# Reading a nanobody interface, mutation by mutation

A surface that mixes charged and greasy side chains poses a chemical problem: a binder must cover the nonpolar parts while compensating the polar groups for the water they lose. This site on glutamine amidotransferase from Campylobacter sputorum was such a surface, with phenylalanines set among lysines and acidic residues. All structures and outcomes here were predicted by computer, and none was tested in the laboratory.

Target sequence: MKKIAITQRLYKNTNYYEIRECLDINWAVLFNEINCIPIVLMCEFDIEKIYESLQFQGVILSGGNDLFSQSGDELSKKRDDFEKKLIEFCIKREIPLLGVCRGMQVIAEFFGSTFKEISNQVNIRHKLEVSPNSKYFDELSKIESVNSYANFFIDTLSDELMLSAKSDNIIRAIEHKEHKILGIMWHSERENPPSKAQNLLIKSFF

Starting nanobody: QVQLQESGGGLVQPGGSLRLSCAASGTISKYAAMGWYRQAPGKERELVASITGRGSTNYAESVEGRFTISRDNVKNTLYLQMNSLKPEDTAMYYCRDKAFDSWGQGTQVTVSS

Predicted complex (target, then binder):
């Protein structure tokens, strides 16, 4: 079974000062469906030490917190710092990297993309228009529809990235032209029942 | 954390030129994008120019053809060559490193006769 590292969202306790990390429990369902072992990363722990011991074969940047550039929030800054180091780590080591929702956004920002806010995109389903030149055309084309829970979307796409899929002229998936990096704006872990086509995309990517 | 320090601003007459520099305290990422931003009094900070890790550049319409962004990864420095300066280019100019989400302190550019 392949070992896939995954990042967590940050959560501040409302009753006393404490910062926690957490993941949607549906990630475990997804990892079981794709037959992969999750390695949950803690943002304060050294990425090099985990990699030296566990030799993970892929990385997922999960959803959650806004980017620091969107909110100015301290937790967003802390998470951005960790995930941008992780992006560079994956590039240097040629480790496949998948960004989910926020994870796609932090990848896009790292490479120089800009964002805009678009209303009425929460709790809606969309059919994908898949780019013919995408390396993932076959897998993406099997996906009937995707969910949407975001308010920020790519406005200008970096020249280093390529459009993989869109809906209503909104970018829903991106890939890097040279590195094995894929970003999706939907949450495959939140599909109920699980989507075989969406999970196949993730499984085949790793 | 990488610290960024801008320099090269100043007072210049319309039509003049300035070269801004942004020195980093450590090694900048060769993969992440970098950019120059500006903020005039009473306005929001706006992107002026950006450069990707591979050297692809993008410019705001208002400066295209007049400004040139470049980076020197050996010296860990980002540059902005500003030619044919206009009064509307008057602003505080900031550099940004997308890898570490870092901003500099800014350097003032004032274009007036």
């Amino acid at each position: 079974m392949k070992k896939i590292a995954i990042t967590q969202r940050l959560y501040k306790n409302t009753n006393y000062y404490e910062i926690r990390e957490c993941l949607d429990i549906n990630w475990a369902v997804l990892f079981n469906e794709i037959n992969c072992i999750p390695i949950v990363l803690m943002c304060e722990f050294d990425i090099e030490k985990i990699y030296e011991s566990l030799q993970f074969q892929g990385v997922i940047l999960s959803g959650g917190n806004d980017l620091f550039s969107q909110s100015g929030d301290e937790l967003s800054k802390k998470r951005d710092d960790f995930e941008k180091k992780l992006i560079e780590f994956c590039i240097k080591r040629e480790i496949p990297l998948l960004g989910v929702c926020r994870g796609m956004q932090v990848i896009a920002e790292f490479f120089g993309s800009t964002f805009k806010e678009i209303s009425n995109q929460v709790n809606i389903r969309h059919k994908l228009e898949v780019s013919p030149n995408s390396k993932y055309f076959d897998e993406l084309s099997k996906i009937e529809s995707v969910n949407s829970y975001a308010n920020f979307f790519i406005d200008t796409l970096s020249d280093e990235l390529m459009l993989s899929a869109k809906s209503d002229n909104i970018i829903r998936a991106i890939e890097h032209k040279e590195h094995k990096i894929l970003g999706i704006m939907w949450h495959s872990e939140r599909e109920n029942p699980p989507s075989k086509a969406q999970n196949l995309l993730i499984k085949s990517f790793f | 954390q990488v610290q960024l320090q801008e320099s090269g601003g100043g007072l210049v007459q319309p039509g003049g030129s300035l070269r801004l520099s942004c020195a980093a305290s450590g090694t900048i990422s060769k993969y992440a994008a970098m950019g120059w931003y500006r903020q005039a009094p009473g306005k929001e900070r706006e992107l002026v120019a950006s450069i990707t890790g591979r050297g692809s550049t993008n410019y705001a319409e208002s400066v295209e053809g007049r400004f040139t962004i470049s980076r020197d990864n050996v010296k860990n420095t980002l540059y902005l060559q500003m030619n044919s300066l206009k009064p509307e280019d008057t602003a505080m100019y900031y550099c940004r490193d997308k890898a570490f989400d870092s901003w500099g302190q800014g350097t003032q550019v004032t274009v007036s006769s």

Numbering runs sequentially along each chain, without an antibody scheme. The binder met the target through its variable loops, CDR1, CDR2 and CDR3. Each trial mutated the incumbent, the best design up to that point.

## Trial 1: p.Asp101Glu

The binder's Asp101, in CDR3, sat near the similarly charged target residues Asp80 and Glu109. Lengthening it with p.Asp101Glu was expected to raise affinity, and the variant became the incumbent.

Glu101 formed a salt bridge with the target's Lys84, rested against Phe68 and Asp80, and made backbone hydrogen bonds with Lys77 and Asp81. The acidic neighbours remained close, but the added contacts probably offset some of the repulsion.

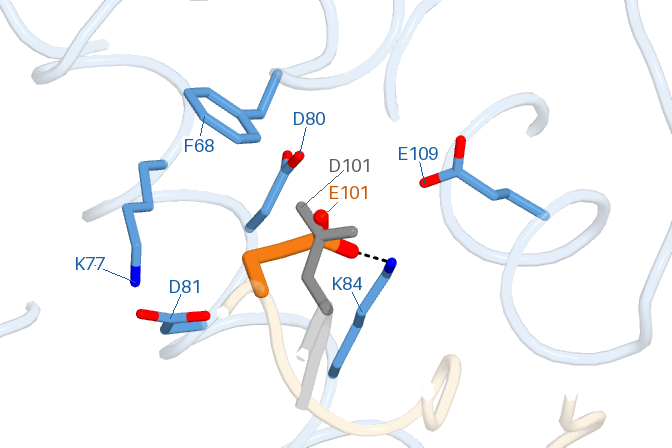
The p.Asp101Glu mutation, with the old side chain gray, the new one orange, and target residues including Asp80, Lys84 and Glu109 blue. In every panel, a dashed line is a polar contact in that particular model; some don't hold up in repeat predictions, and the text doesn't count them.

## Trial 2: p.Ala32Gly

The p.Ala32Gly mutation removed a CDR1 methyl group that lay against the target's Phe110. In terms of predicted binding, it was a large step backward from the incumbent.

The variant could not be placed reliably on the target. Glycine may have both sacrificed a nonpolar contact and loosened the loop.

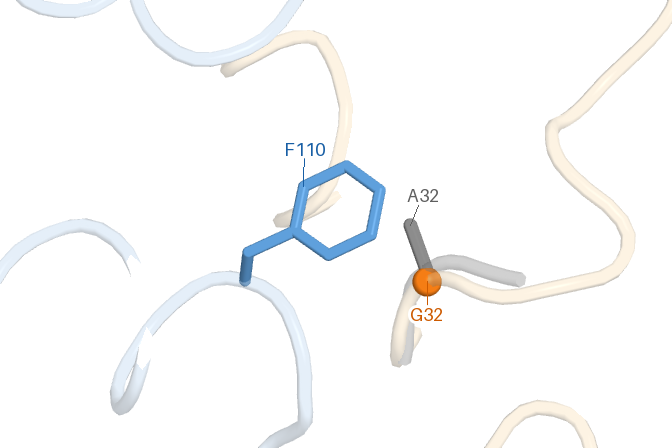
The binder's p.Ala32Gly beside target Phe110.

## Trial 3: p.Tyr31Ile

Tyr31 in CDR1 spread across the target's Glu88, Ile91, Lys92 and Phe110. In modelled binding, p.Tyr31Ile made the binder far inferior to the incumbent.

No dependable binding arrangement emerged. Isoleucine is hydrophobic, but its short, branched shape presumably could not cover the patch as a broad ring did.

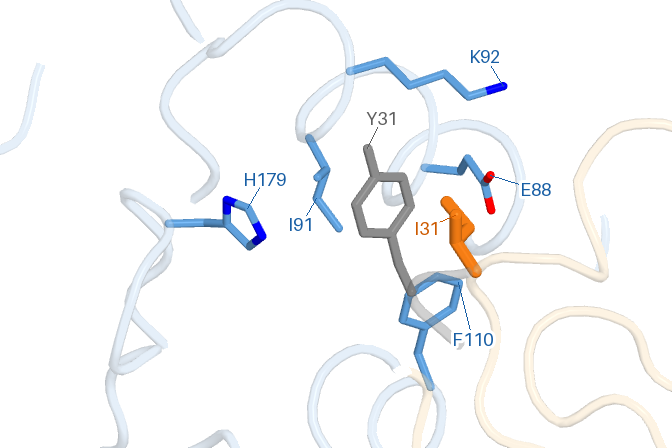
The p.Tyr31Ile variant laid onto the earlier design's pose, with target Glu88, Ile91, Lys92 and Phe110.

## Trial 4: p.Ala33Trp

Ala33 in CDR1 shared a backbone-to-backbone hydrogen bond with the target's Phe110 and touched Phe111. Introducing p.Ala33Trp into the binder was expected to lower affinity sharply.

The modelled complex was uncertain. Where backbones approach this closely, there may be little room for a rigid indole ring.

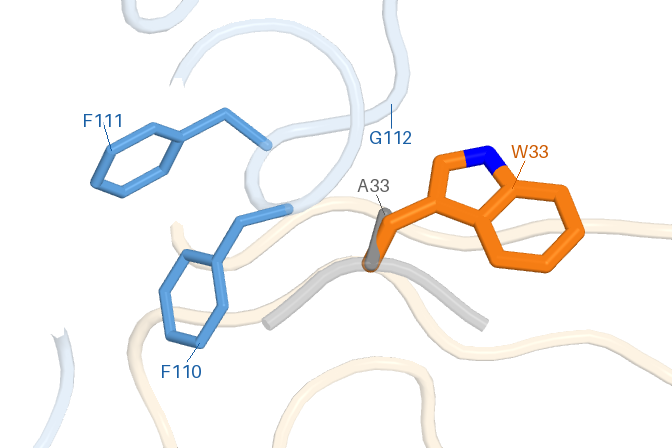
The binder's p.Ala33Trp with target Phe110, Phe111 and Gly112.

## Trial 5: p.Ala33Asn and p.Asn58Gly

Here p.Ala33Asn altered the same alanine beside target Phe110 and Phe111, while p.Asn58Gly removed a CDR2 side chain that only grazed target Thr156. For predicted binding, the pair was a major setback relative to the incumbent.

No trustworthy placement was found. Asparagine might have disturbed the backbone pairing, or glycine might have made CDR2 too flexible; their effects could not be separated.

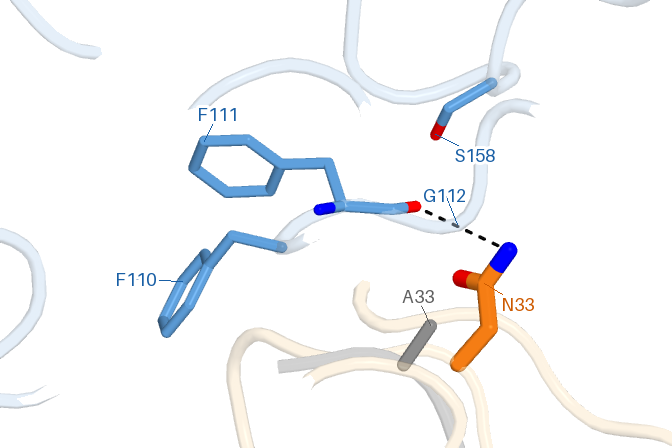
The binder's p.Ala33Asn with target Phe110, Phe111, Gly112 and Ser158.

## Trial 6: p.Ala33Gln and p.Lys98Gln

This trial combined p.Ala33Gln, again beside target Phe110 and Phe111, with p.Lys98Gln in CDR3, where lysine touched target Phe110 and made a backbone hydrogen bond with Lys84. Together they left the binder roughly on par with the incumbent in computed binding, and neither was kept.

Gln98 preserved the lysine's contacts, and Gln33 kept its backbone bond while leaning on target Gly112. Elsewhere, binder Asn58 gained a hydrogen bond to target Asp159, while binder Ser56 and Glu101 lost contacts. Position 33 could evidently hold something larger than alanine, at least in this pairing.

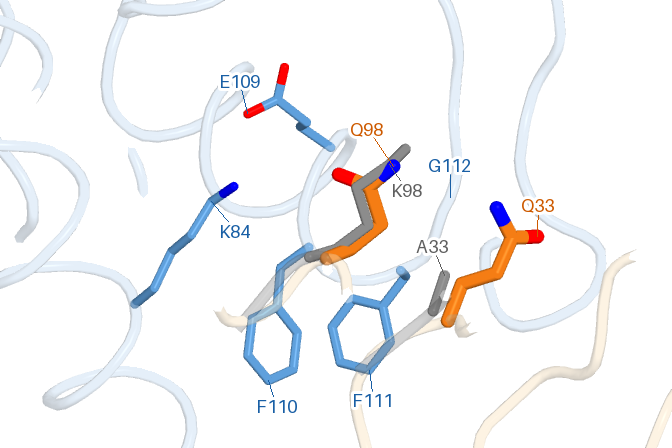
The binder's p.Lys98Gln and p.Ala33Gln with target Lys84, Phe110, Phe111 and Gly112.

## Trial 7: p.Lys98Pro

The binder's Lys98 still engaged target Lys84 and Phe110. Replacing it through p.Lys98Pro was expected to lower affinity.

Pro98 retained the backbone bond with Lys84 but lost touch with Phe110, and binder Glu101 lost its bond to target Asp81. Proline's compact ring probably offered too little reach and constrained the loop.

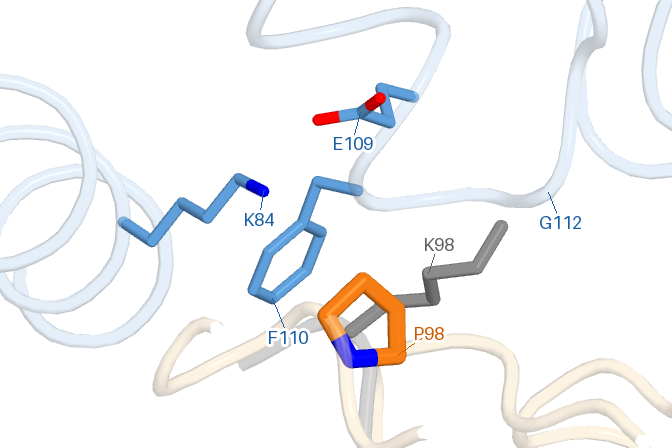
The binder's p.Lys98Pro near target Lys84 and Phe110.

## Trial 8: p.Lys98Phe

The p.Lys98Phe mutation put an aromatic ring in place of the same lysine, next to target Lys84 and Phe110. In terms of predicted binding, it was an improvement over the incumbent and was carried forward.

Phe98 kept the backbone bond and lay across the target's Glu109, Phe110 and Gly112. A flat ring likely covered this surface more fully than a narrow, flexible chain.

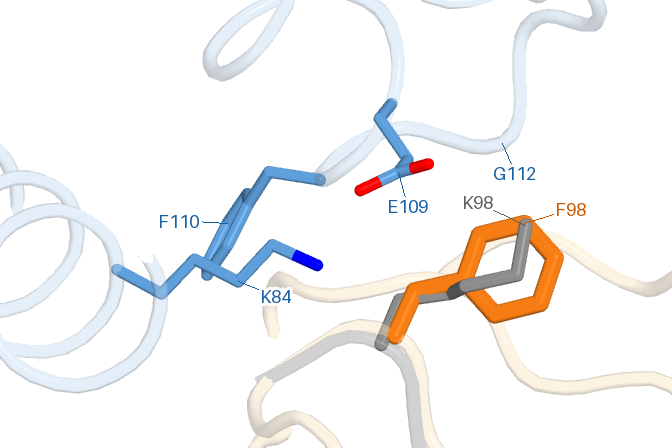
The binder's p.Lys98Phe with target Lys84, Glu109, Phe110 and Gly112.

## Trial 9: p.Glu101Ala

The binder's Glu101 formed a salt bridge with target Lys84 but remained near the acidic Asp80 and Glu109. Trimming it with p.Glu101Ala made the binder superior in modelled binding, giving a new incumbent.

Ala101 nestled against the target's Phe68 and Lys77 and kept the backbone bond with Asp81. Removing a carboxylate from acidic surroundings apparently outweighed losing the salt bridge. A charge has to be judged against all its neighbours.

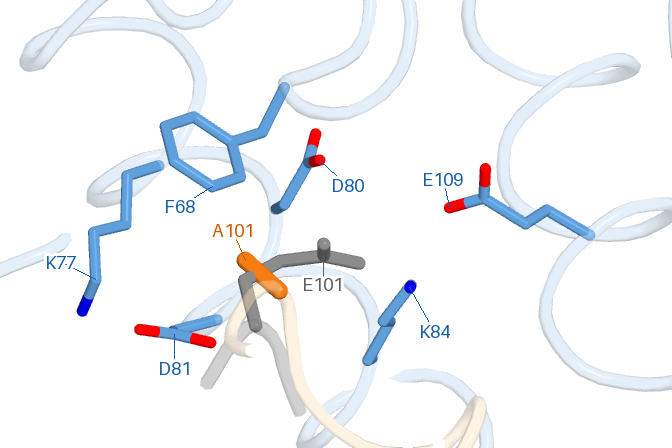
The binder's p.Glu101Ala among target Phe68, Lys77, Asp80, Lys84 and Glu109.

## Trial 10: p.Gly53Lys

Gly53 in CDR2 hydrogen-bonded through its backbone to the target's Glu160. The p.Gly53Lys mutation was expected to reduce affinity greatly.

Lys53 found no lasting partner, although binder Leu47 and Ser50 picked up contacts with target Thr114 and Gly112, respectively. Glycine may have permitted a turn that lysine could not readily adopt, however attractive the nearby acid.

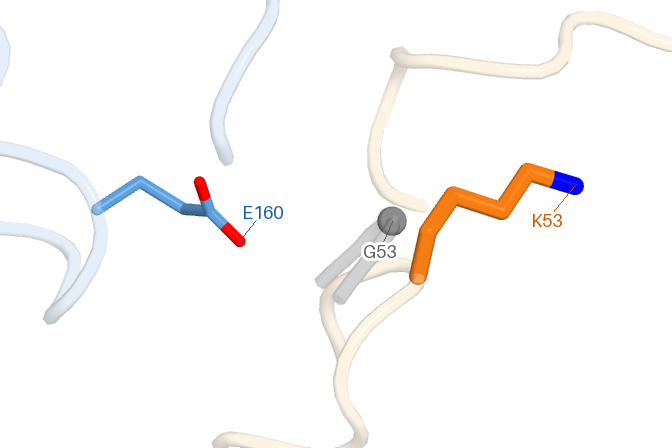
The binder's p.Gly53Lys with target Glu160.

## Trial 11: p.Phe98Tyr

The p.Phe98Tyr mutation added a hydroxyl to the binder ring covering target Glu109, Phe110 and Gly112. For predicted binding, it was neither a clear gain nor a loss, so phenylalanine stayed.

Tyr98 made the same contacts, suggesting that the ring did the work and the hydroxyl was merely tolerated.

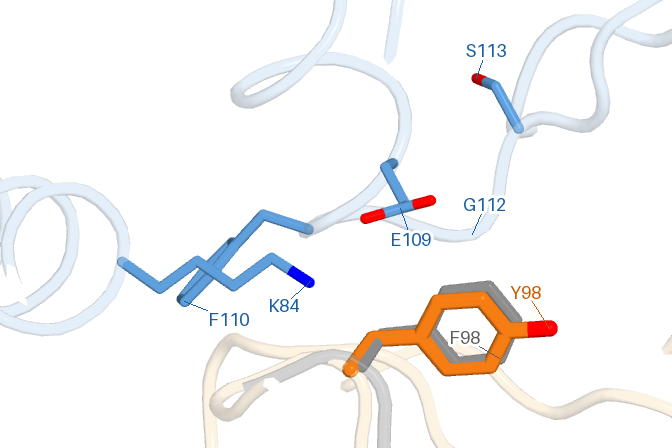
The binder's p.Phe98Tyr with target Glu109, Phe110, Gly112 and Ser113.

## Trial 12: p.Arg54Ser and p.Asn58Lys

In CDR2, Arg54 contacted target Glu160 and formed a salt bridge with Glu178, while Asn58 just brushed target Thr156. Together, p.Arg54Ser and p.Asn58Lys made the binder superior to the incumbent in computed binding, and both were adopted.

Ser54 bonded to Glu160 through both backbone and side chain, though the Glu178 bridge and binder Gly53's bond to Glu160 disappeared. Lys58 lay along Thr156, hydrogen-bonded to the backbone of target Leu157 and paired its charge with Asp159. Either mutation, or both, could have improved the fit to this acidic loop.

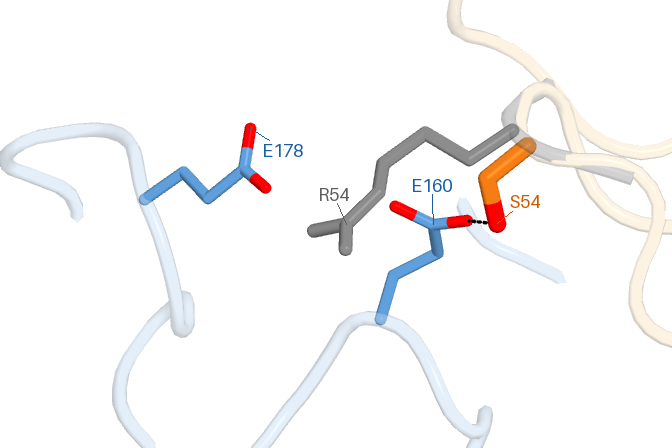
The binder's p.Arg54Ser with target Glu160 and Glu178.

## Trial 13: p.Ala32Ser and p.Met34Leu

In CDR1, Ala32 touched target Phe110, whereas Met34 had no persistent contact with the target. The combination of p.Ala32Ser and p.Met34Leu was expected to lower affinity.

Ser32 still met Phe110, now joined by binder Ala99, and Leu34 remained uninvolved. The contacts did not explain the decline, and neither mutation could be singled out.

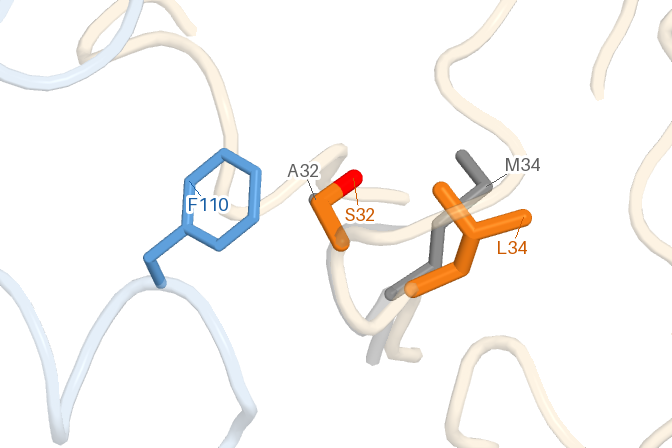
The binder's p.Ala32Ser and p.Met34Leu with target Phe110.

## Trial 14: p.Phe98Ile

The p.Phe98Ile mutation substituted a branched aliphatic chain for the binder ring spanning target Glu109, Phe110 and Gly112. In terms of modelled binding, it was a long step backward from the incumbent.

Ile98 no longer reached Gly112. Binder Arg96 also lost its salt bridge with Glu109, and binder Ala101 came away from target Phe68 and Lys77. Hydrophobicity alone seemed insufficient; the ring's shape may have helped seat the rest of CDR3.

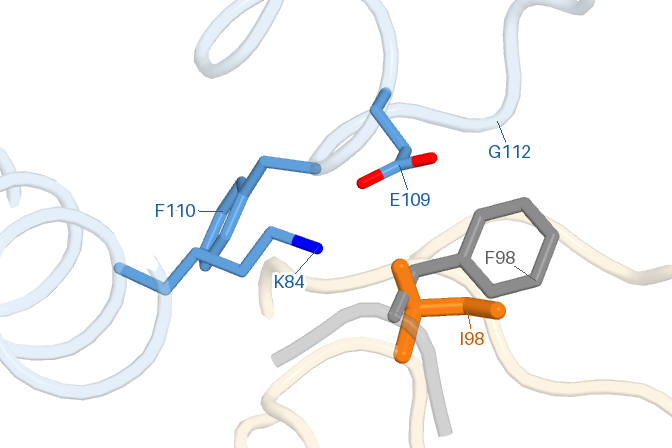
The binder's p.Phe98Ile with target Lys84, Glu109, Phe110 and Gly112.

## Trial 15: p.Lys58Ser

The binder's Lys58 engaged target Thr156, Leu157 and Asp159. Shortening it with p.Lys58Ser left the binder markedly inferior to the incumbent in predicted binding.

Ser58 made no stable contact with the target, presumably lacking both reach and charge. This suggested that lysine had contributed to the gain in trial 12, without establishing what p.Arg54Ser had added.

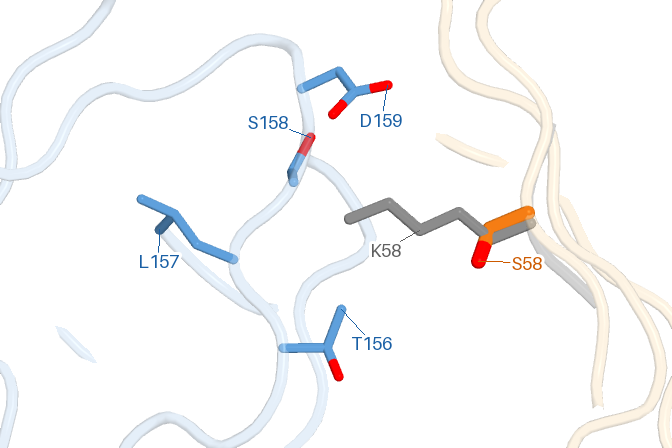
The binder's p.Lys58Ser beside target Thr156, Leu157 and Asp159.

## Trial 16: p.Ala32Tyr

The binder's Ala32 presented only a methyl group to target Phe110. Enlarging it with p.Ala32Tyr was expected to weaken affinity substantially.

Tyr32 still touched Phe110, and binder Ala99 and Phe100 gained contacts with target Phe110 and Lys85, respectively. However, binder Ala101 lost its hold on target Lys77 and Asp81. Extra bulk in CDR1 probably displaced CDR3.

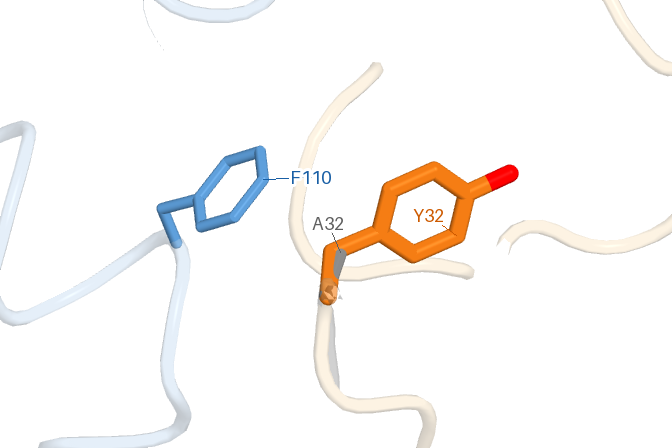
The binder's p.Ala32Tyr beside target Phe110.

## Trial 17: p.Ser29Lys and p.Thr52Asp

Ser29 in CDR1 hydrogen-bonded to target Glu88, and Thr52 in CDR2 to target Glu160. For computed binding, p.Ser29Lys with p.Thr52Asp was a large step down from the incumbent.

Lys29 touched Glu88 without a hydrogen bond. Asp52 brought negative charge beside Glu160, while binder Ser54 lost its bonds to that residue and binder Ser56 its snug fit against target Asp159. Repulsion was a plausible cause, but neither mutation was tried alone.

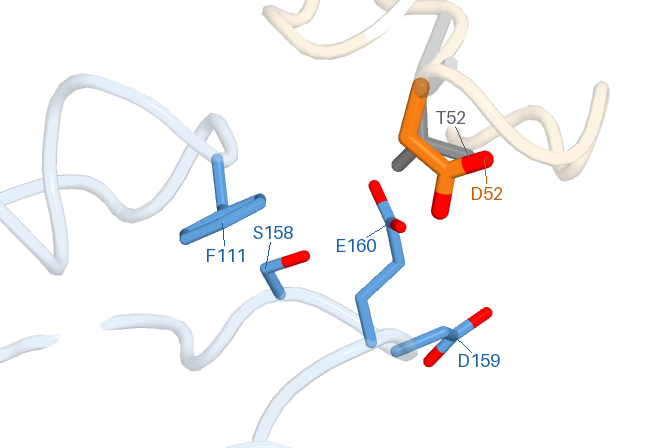
The binder's p.Thr52Asp with target Phe111, Asp159 and Glu160.

## Trial 18: p.Phe100Leu

Phe100 in CDR3 made only glancing contact with target Asp81 and Lys84. In predicted binding, p.Phe100Leu left the binder about level with the incumbent, which was retained.

Leu100 made a backbone hydrogen bond with Lys84 and binder Ala99 met target Phe110, while binder Ala101 lost its bond to Asp81. These changes may have roughly cancelled.

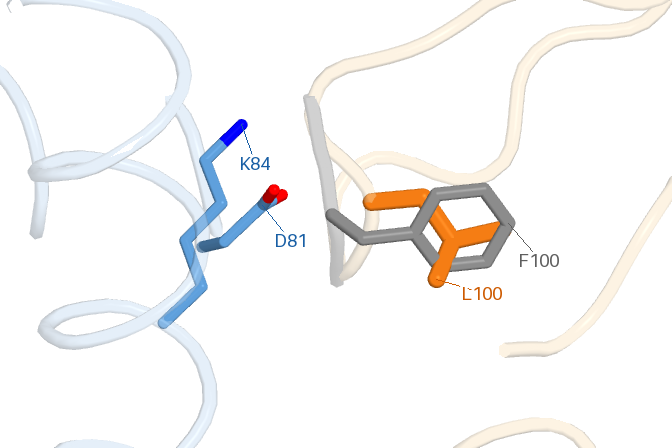
The binder's p.Phe100Leu with target Asp81 and Lys84.

## The resulting design

The best design overall emerged from trial 12 and carried p.Arg54Ser, p.Asn58Lys, p.Lys98Phe and p.Asp101Ala relative to the start. It was predicted to bind far better than the starting nanobody, and its interface was modelled with confidence.

Final sequence: QVQLQESGGGLVQPGGSLRLSCAASGTISKYAAMGWYRQAPGKERELVASITGSGSTKYAESVEGRFTISRDNVKNTLYLQMNSLKPEDTAMYYCRDFAFASWGQGTQVTVSS

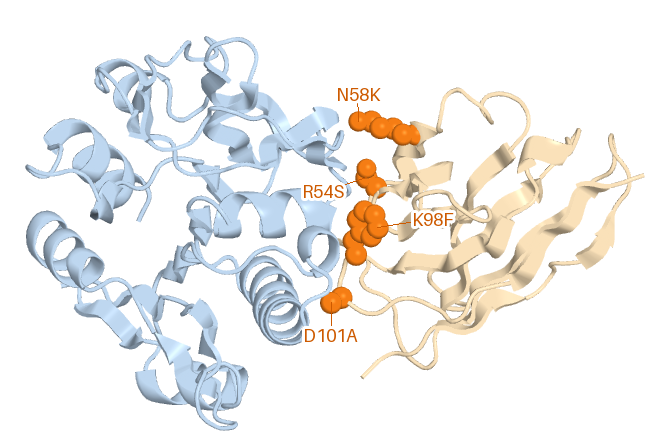
The whole final complex, with the target pale blue, the binder pale orange and the side chains that differ from the start as orange spheres.

## What this target wanted from a binder

Around the target's Phe110, the predictions favored aromatic rings alongside small residues: Tyr31, Ala32 and Ala33 in the binder, with phenylalanine or tyrosine at position 98. Glutamine at 33 was tolerated in one pairing, and the peripheral position 100 accepted leucine.

Along the target's acidic loop at Asp159 and Glu160, they favored hydrogen-bond donors and a well-placed positive charge. The binder's Thr52, Ser54 and Ser56 supplied hydroxyls, Lys58 supplied reach and charge, and Gly53 probably shaped the turn. Elsewhere, binder Ser29 and Arg96 paired with target Glu88 and Glu109, although neither was varied alone. At binder position 101, small, neutral alanine was preferred to either acid.

The predictions argued against isoleucine at binder positions 31 or 98, proline at 98, glycine or tyrosine at 32, tryptophan at 33, lysine at 53 and serine at 58. Less certainly, because the mutations came in pairs, they also discouraged serine at 32, asparagine at 33 and an acid at 52, where it faced the target's own negative charge.